# Mutations at the interface of a minibinder with a flavoprotein domain

The target is a eukaryotic flavoprotein domain-containing protein. Its binding site spans a helix, a neighboring strand and loops, and part of the C-terminal helix. The starting binder has 63 residues and meets this surface mainly through two helices.

Target sequence: MSVVNVLLGVTGSVATIKLLELIDKLKSSFEAKQLKCEIRVVFTSKSKHFCDPTALPSNVQSFTDEDEWGHWKQKGDPVVHIDLRRWADVFVVAPLSANTLAKLANGLSDNLLTCVARAWDVQKPFIVFPAMNTLMWEHAFTSRHIATIVELGTVVVPPVSKELACGDTGVGALPPVDDVAKKVVEAARGELG

Starting binder: MSPRERRRRLRLFLRFARISLEMPFKHNEPGEEGFRRRFRELIRFLIIVYRIAVLAEDPADVN

Structure prediction before any mutation:
């Protein structure tokens, strides 16, 4: 079976609590297409409030900002974000927080995840799944930032509705992890156009 | 903008629009009126993204 190297970024959105379930669904979804996947996870600082990197399966490598900036740098040392972009066949950010969406739209590269994005190979698929509070989703910046990254060639999968505390329904939730995994497989296989 | 650049932007927008319309509609939307509201919101969102991403309108003039 061919191996697909999946670089998965998780950000400061509560949907990051679904990370372990998503990893399982990615493995089974690639296997259903007769592919193996190798998964590496990049955590933003705020994402660690929702999932501890030490909770990952032993065969899933994790990376944090400390891996980029926490080592003594000397000649010959690897540049972590460059190594990750070279390794990855597909770059996924699920969930993509409003804050990280803004950074991507404006070309900021102030952490490991955004450094990878800033150096990403336009020939390889980059797919993102915004997830945020409904009021943030409805903010004028959100449509502007999504329009910008769409124009740059990023594949954007919009969030779905969820029930709000007031009893109303609002858009902003990460899609079911099954659907997220299916879209990632489609992106990796060049099937999204 | 050049015709080639317009075609590129349109292709990327159409991919985004297809993905946005292929997602299952939310079965947890309350009633027919809730569904209509959410559909109108999706269409409005797609129009805003089209105006910015394809027509290159100034974002400050769109939202």
């Amino acid at each position: 079976m061919s191996v697909v190297n999946v670089l998965l970024g998780v950000t400061g959105s509560v949907a990051t609590i679904k990370l372990l379930e998503l990893i399982d669904k990615l493995k089974s979804s690639f296997e259903a297409k007769q592919l193996k996947c190798e998964i590496r996870v990049v955590f933003t600082s705020k994402s660690k409030h929702f999932c501890d990197p030490t909770a990952l399966p032993s065969n899933v490598q994790s990376f944090t900002d400390e891996d980029e900036w926490g080592h003594w740098k000397q000649k010959g040392d690897p540049v972590v974000h460059i190594d990750l972009r070279r390794w990855a066949d597909v770059f996924v950010v699920a969930p993509l927080s409003a804050n990280t969406l803004a950074k991507l739209a404006n070309g900021l590269s102030d952490n490991l995840l955004t450094c990878v994005a800033r150096a990403w190979d336009v020939q390889k698929p980059f797919i993102v799944f915004p997830a945020m509070n409904t009021l943030m989703w409805e903010h004028a910046f959100t449509s502007r930032h999504i329009a910008t990254i769409v124009e740059l060639g990023t594949v954007v999968v919009p969030p779905v509705s969820k029930e709000l505390a007031c009893g109303d329904t609002g858009v902003g939730a990460l899609p079911p992890v099954d659907d997220v995994a299916k879209k990632v497989v489609e992106a990796a296989r060049g099937e999204l156009g | 903008m050049s015709p080639r650049e317009r075609r590129r932007r349109l292709r990327l927008f159409l991919r985004f629009a297809r993905i946005s319309l292929e997602m299952p509609f939310k079965h947890n939307e309350p009633g027919e009126e809730g569904f209509r509201r959410r559909f109108r919101e999706l269409i409005r969102f797609l129009i805003i993204v089209y105006r910015i991403a394809v027509l290159a309108e100034d974002p400050a003039d769109v939202n």

All structures and outcomes here are model predictions, and none has been checked by experiment. Each design mutates the running best, initially the starting binder, and is compared with it. Residues numbered above 100 belong to the target, and the rest to the binder.

## 1. A53Y + N63D

Ala53, in the binder's second helix, rests against target Ala147, while the terminal Asn63 hydrogen-bonds to Ser143 and Arg144. Carrying A53Y + N63D, the modelled complex appears far less stable than the running best. No reliable binding arrangement emerges. Tyrosine may be too large for the space beside Ala147, and aspartate lacks the amide's hydrogen-bond donor, but the effects cannot be separated.

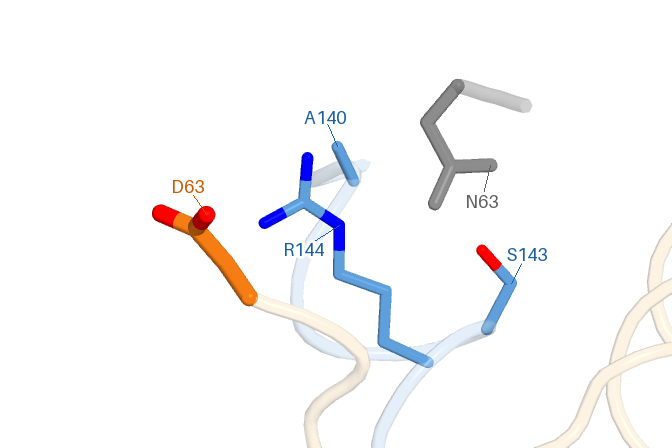
N63D, overlaid on the earlier pose near Ala140, Ser143 and Arg144, with the old side chain gray, the new one orange and target residues blue. These views use one predicted model apiece and draw its polar contacts as dashes; the text goes by what most predictions agree on, which may be fewer bonds.

## 2. R15W + F16L

In the first helix, Arg15 hydrogen-bonds to the backbone of target Gly153 and Gly193 and lies against Val155 and Leu192. Phe16 covers Ile146, Val150, Val156 and Pro158. The predicted consequence of R15W + F16L for complex formation is a large loss. The binder cannot be placed with confidence. Tryptophan probably cannot reproduce arginine's backbone bonds, and leucine may cover the hydrophobic patch less fully.

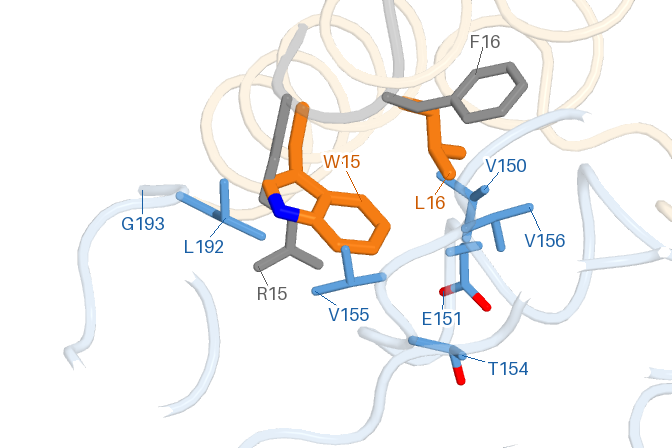
R15W + F16L, overlaid on the earlier pose near Val150, Val155, Val156, Leu192 and Gly193.

## 3. R8K + L12N

Arg8, in the first helix, forms a salt bridge with target Glu151 and hydrogen-bonds to its backbone. Leu12, a turn later, touches Glu151 and Gly153. Against the target, variant R8K + L12N shows a gain in predicted affinity and becomes the running best.

Lys8 holds no lasting contact, but Asn12 sits against Val150 and hydrogen-bonds to the backbone of Val150 and Glu151. Binder Arg38 also gains a bond to Ser161. An amide plausibly suits the exposed carbonyls at the end of this target helix better than leucine, although L12N is not tested alone.

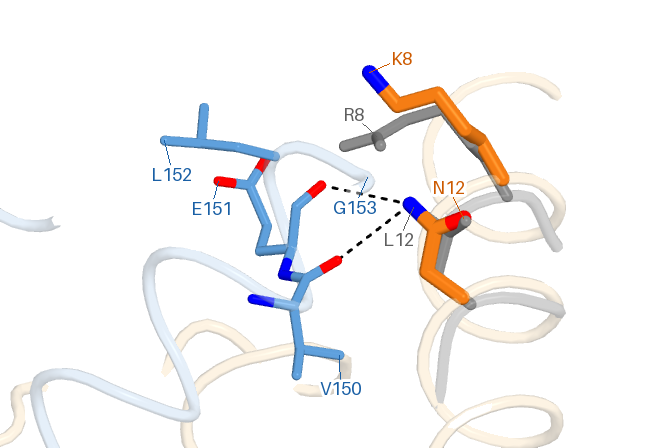
R8K + L12N beside target Val150, Glu151, Leu152 and Gly153.

## 4. H27Y

His27 ends the first helix, touching target Pro176 and hydrogen-bonding to Asp179. With H27Y, the complex is predicted to be more stable than the running best, and the mutation is carried forward.

Tyr27 has no persistent target contact in this model. Binder Glu29 gains a hydrogen bond to Ser161, while Arg38 loses its bond to that serine and Asn12 its bond to Val150. The gain belongs to H27Y, but these contacts do not explain it.

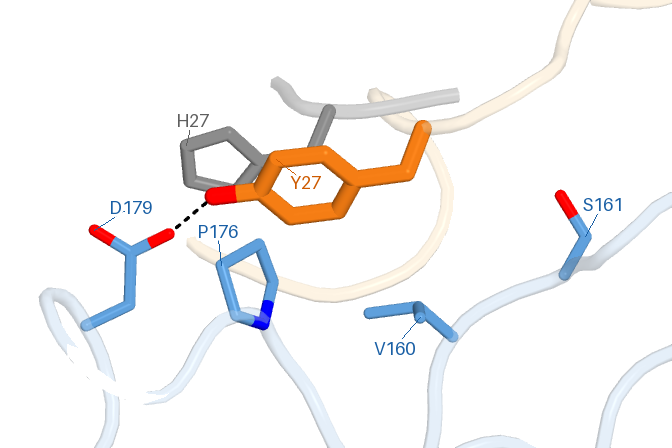
H27Y near target Val160, Ser161, Pro176 and Asp179.

## 5. K8R + E29K

Lys8 has no regular partner on the target, and Glu29, in the loop between the binder's helices, hydrogen-bonds to Ser161. K8R + E29K makes essentially no difference to predicted complex formation, and neither mutation is kept.

Arg8 recovers its salt bridge and backbone bond with Glu151, whereas Lys29 does not engage the target. Binder Lys26 pairs with Asp179, and Met23 loses contact with Val157. These changes may offset one another or may each matter little.

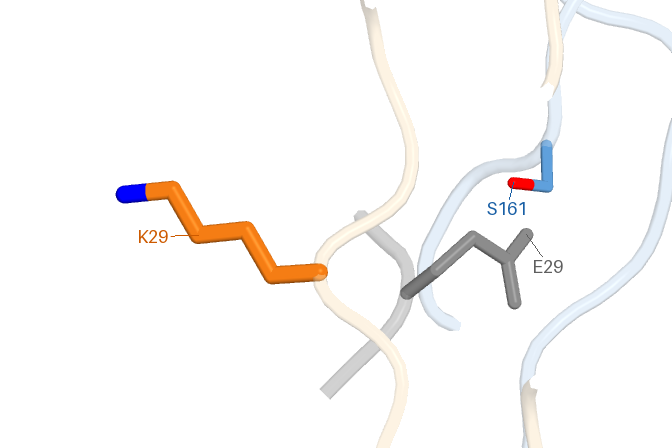
E29K near target Ser161.

## 6. K8R + D58N

Neither Lys8 nor Asp58, in the binder's C-terminal loop, keeps a contact with the target. Variant K8R + D58N shows no appreciable change in computed affinity, so the running best stands.

Arg8 again binds Glu151 and Lys26 again pairs with Asp179, while Asn58 stays free. Glu29 loses its bond to Ser161, and Asn63 no longer rests on Ala140. Adding salt bridges does not appear to guarantee an improvement.

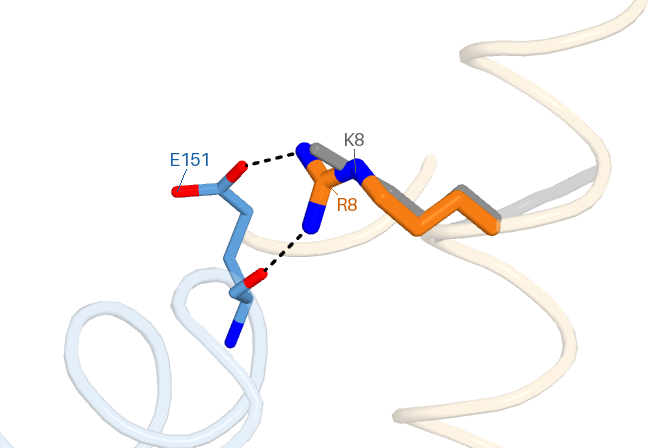
K8R beside target Glu151.

## 7. F13Y + R38I

Phe13, in the first helix, only grazes target Val150. Arg38, in the second, hydrogen-bonds to the side chain and backbone of Thr169 and lies along Thr169 and Val171. Carrying F13Y + R38I, the predicted complex appears much less stable than the running best. Its geometry is too uncertain to assign contacts. Isoleucine lacks arginine's reach and polarity, but the added hydroxyl at position 13 could also disturb packing.

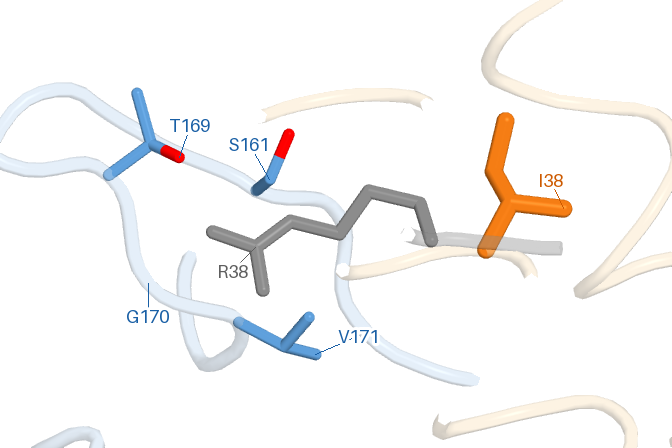
R38I, overlaid on the earlier pose near Ser161, Thr169, Gly170 and Val171.

## 8. F16M + R37Y + R38A

Phe16 covers target Ile146, Val150 and Val156. Arg37 and Arg38 both hydrogen-bond to Thr169, and Arg38 also touches Val171. For complex formation, the modelled result of F16M + R37Y + R38A is a large loss. No dependable pose is found. Exchanging a rigid ring for flexible methionine may weaken the hydrophobic contact, and removing both arginines may loosen the hold on Thr169.

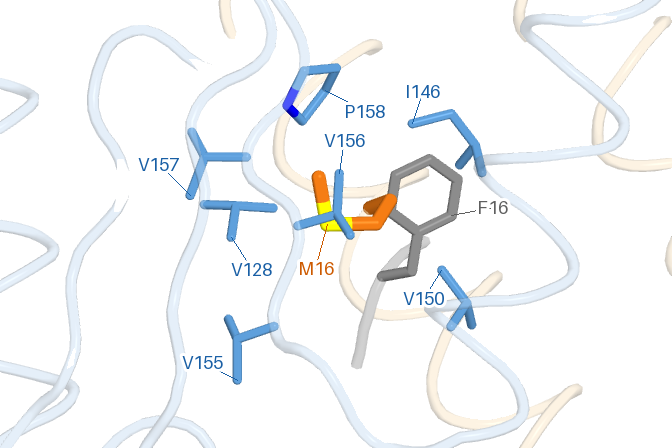
F16M, overlaid on the earlier pose near Ile146, Val150, Val156 and Pro158.

## 9. I19M + R38E + N63S

Ile19, in the first helix, rests on target Val157, and Arg38 contacts Thr169 and Val171. Asn63 touches Ala140 and hydrogen-bonds to its backbone and to Ser143 and Arg144. Variant I19M + R38E + N63S shows a steep drop in predicted affinity. The model cannot settle on a placement. Every design that replaces Arg38 has fared badly, which suggests a role for it, but each carries other mutations too.

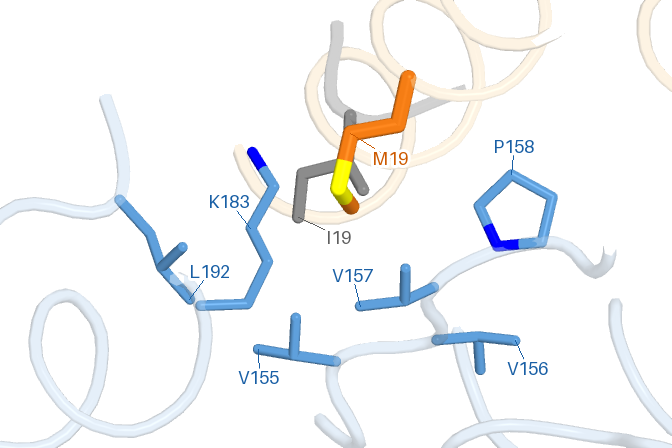
I19M near target Val155, Val156, Val157, Pro158, Lys183 and Leu192.

## 10. E29S + F45Q + V49I

Glu29 hydrogen-bonds to target Ser161. In the second helix, Phe45 lies against Trp137, Ser143 and Ile146, and Val49 meets Ala147. With E29S + F45Q + V49I, the computed complex appears far less stable than the running best. No trustworthy interface remains. F45Q is a likely contributor, since it puts a polar amide against a largely hydrophobic surface and the Glu29 bond appears dispensable in designs 5 and 6. Crowding by Ile49 is also possible.

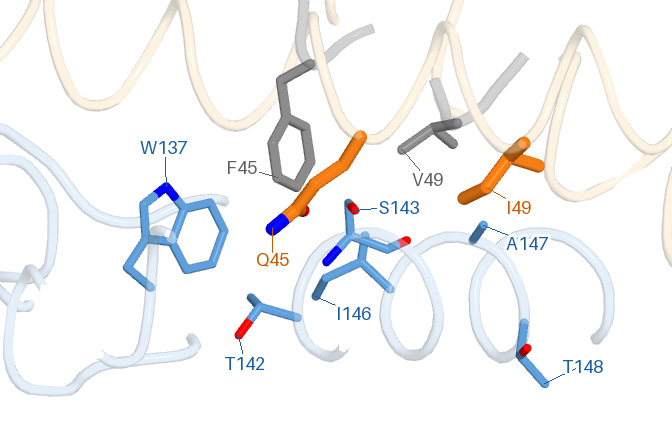
F45Q + V49I, overlaid on the earlier pose near Trp137, Ser143, Ile146 and Ala147.

## 11. N63Q

Asn63 ties the binder's tail to target Ala140, Ser143 and Arg144 through hydrogen bonds. N63Q leaves predicted complex formation about the same and is not retained.

The longer Gln63 only brushes Ala140 and Ser143, while Lys26 forms its salt bridge with Asp179. The terminal bonds therefore seem nonessential, which casts doubt on their loss as the cause of the results in designs 1 and 9.

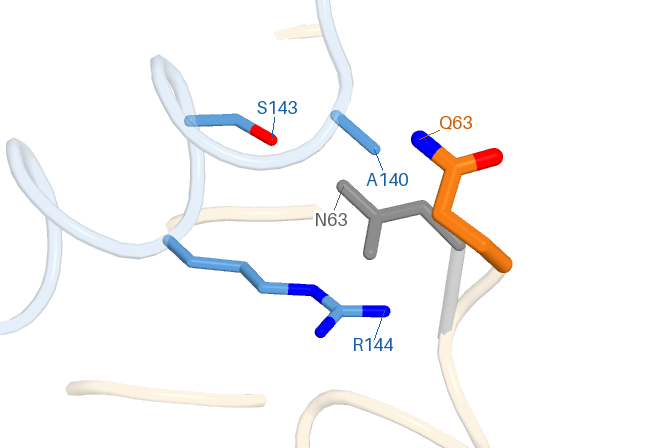
N63Q near target Ala140, Ser143 and Arg144.

## 12. K8R + P24F + R36E

Lys8 and Pro24 in the first helix, and Arg36 in the second, all lack sustained target contacts. Variant K8R + P24F + R36E shows a gain in predicted affinity and becomes the running best.

Arg8 regains its bonds to Glu151, while Phe24 and Glu36 stay off the target. Lys26 settles against Asp179 in a salt bridge, although this puts it near the like-charged Lys182. The hydrogen bonds from Glu29 to Ser161 and from Arg38 to Thr169 disappear, so neither pairing seems required.

Because K8R brings no gain in designs 5 and 6, the other mutations may contribute indirectly. Removing proline could regularize the helix, and Glu36 could ease repulsion among the binder's many arginines. Neither effect is isolated.

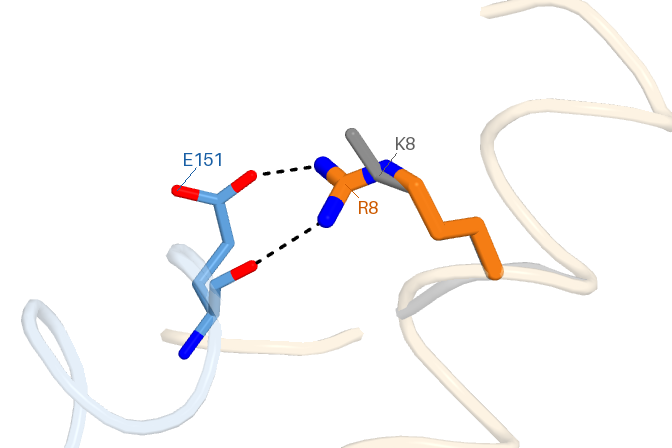
K8R beside target Glu151.

## 13. R15E + I19P

Arg15 bonds to the backbone of target Gly153 and Gly193 and touches Val155 and Leu192, while Ile19 rests on Val157. Carrying R15E + I19P, the modelled complex appears less stable than the running best.

Glu15 merely skims Val155, and Pro19 has only marginal contact with Val156 and Lys183. Binder Met23 shifts from Val157 to Asp179. Glutamate cannot donate hydrogen bonds to backbone carbonyls, and proline probably distorts the helix, so either could account for the loss.

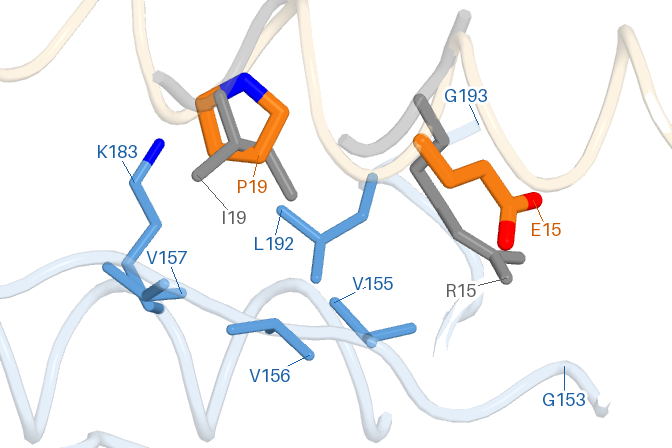
R15E + I19P near target Gly153, Val155, Val157, Leu192 and Gly193.

## 14. R9L + F16D + M23R

Along the first helix, Arg9 lies against target Glu151 in a salt bridge, Phe16 covers Ile146, Val150 and Val156, and Met23 touches Val157 and Pro175. The expected effect of R9L + F16D + M23R on complex formation is a severe loss. No credible docking results. The mutations remove a charge pair and place charges on nonpolar surfaces, and burying Asp16 is likely to be especially costly.

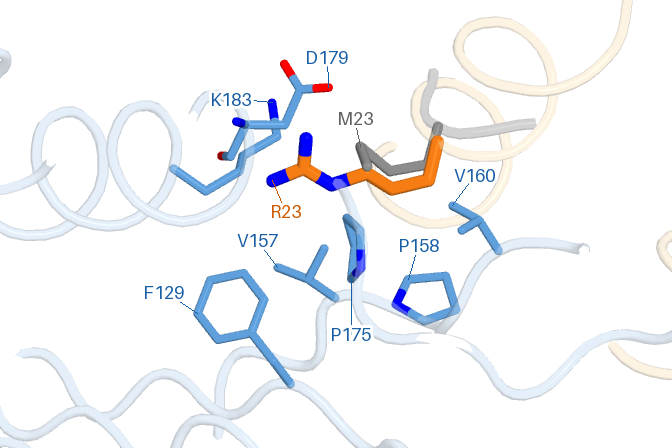
M23R, overlaid on the earlier pose near Val157, Pro158, Pro175, Asp179 and Lys183.

## 15. R18Y

Arg18, in the first helix, hydrogen-bonds to the backbone of target Leu192. Variant R18Y shows virtually no change in predicted affinity and is not adopted. Tyr18 makes no lasting contact, suggesting that this bond near the target's C-terminus contributes little.

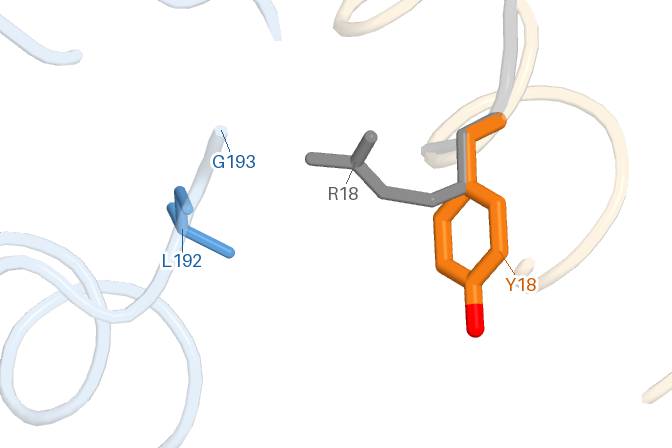
R18Y near target Leu192 and Gly193.

## 16. F16Y + R37E + A60K

Phe16 covers target Ile146, Val150 and Val156. Arg37 now only grazes Thr169, and Ala60, in the binder's tail, is in faint contact with Arg144. With F16Y + R37E + A60K, the predicted complex appears about as stable as the running best, which stays unchanged.

Tyr16 preserves the ring's contacts, though binder Ser20 loses touch with Pro158. Glu37 is free of the target, and Lys60 remains marginal. Tolerance of tyrosine, set against the losses in designs containing leucine, methionine or aspartate here, suggests a preference for an aromatic ring.

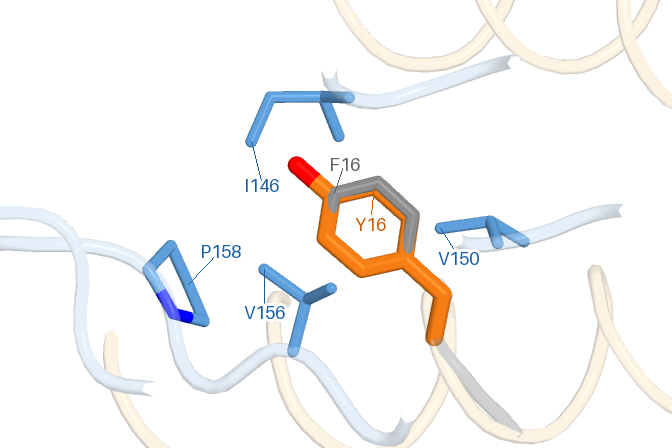
F16Y near target Ile146, Val150, Val156 and Pro158.

## Overall best design

Design 12 is the overall best, with a confidently modelled interface and predicted binding far better than that of the starting binder. Its net mutations are L12N + P24F + H27Y + R36E, since position 8 returns to arginine. In this model, Tyr27 lies against target Val160, Pro176 and Asp179 and hydrogen-bonds to Asp179, contacts not seen consistently when it is first introduced.

Final binder: MSPRERRRRLRNFLRFARISLEMFFKYNEPGEEGFERRFRELIRFLIIVYRIAVLAEDPADVN

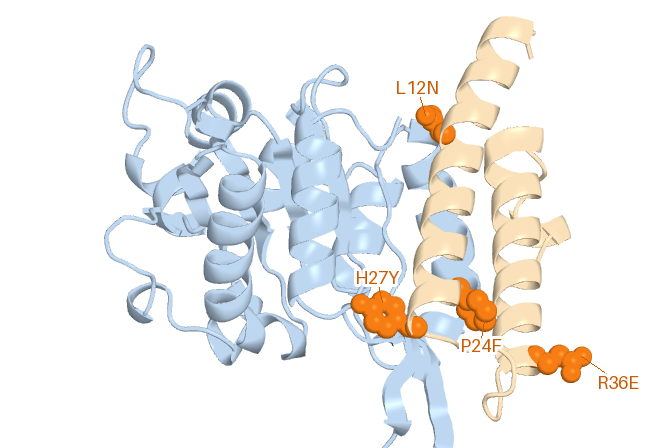
The whole final complex, with the target pale blue, the binder pale orange and side chains that differ from the start as orange spheres.

## What the predictions favor

The predictions favor a hydrophobic center: an aromatic ring at binder position 16 over target Ile146, Val150 and Val156, and Phe45 against Trp137 and Ile146. Nonpolar Ile19 and Met23 cover Val157, while compact Val49 and Ala53 fit against Ala147.

Around this center, they favor hydrogen-bond donors facing exposed target backbone, with Asn12 at Glu151 and Arg15 at Gly153 and Gly193. Arg8 and Arg9 complement the charge of Glu151, although Arg8 appears optional. Tyrosine is preferred to histidine at position 27, near Pro176 and Asp179. Phe24 and Glu36 accompany a gain without touching the target, whereas positions 18, 37, 58, 60 and 63 each tolerate a substitution.

The predictions argue against polar or charged side chains on the hydrophobic patches, bulk beside Ala147, proline in the middle of the first helix and replacement of Arg38. These cautions all come from combined mutations, so the contribution of each position remains an inference.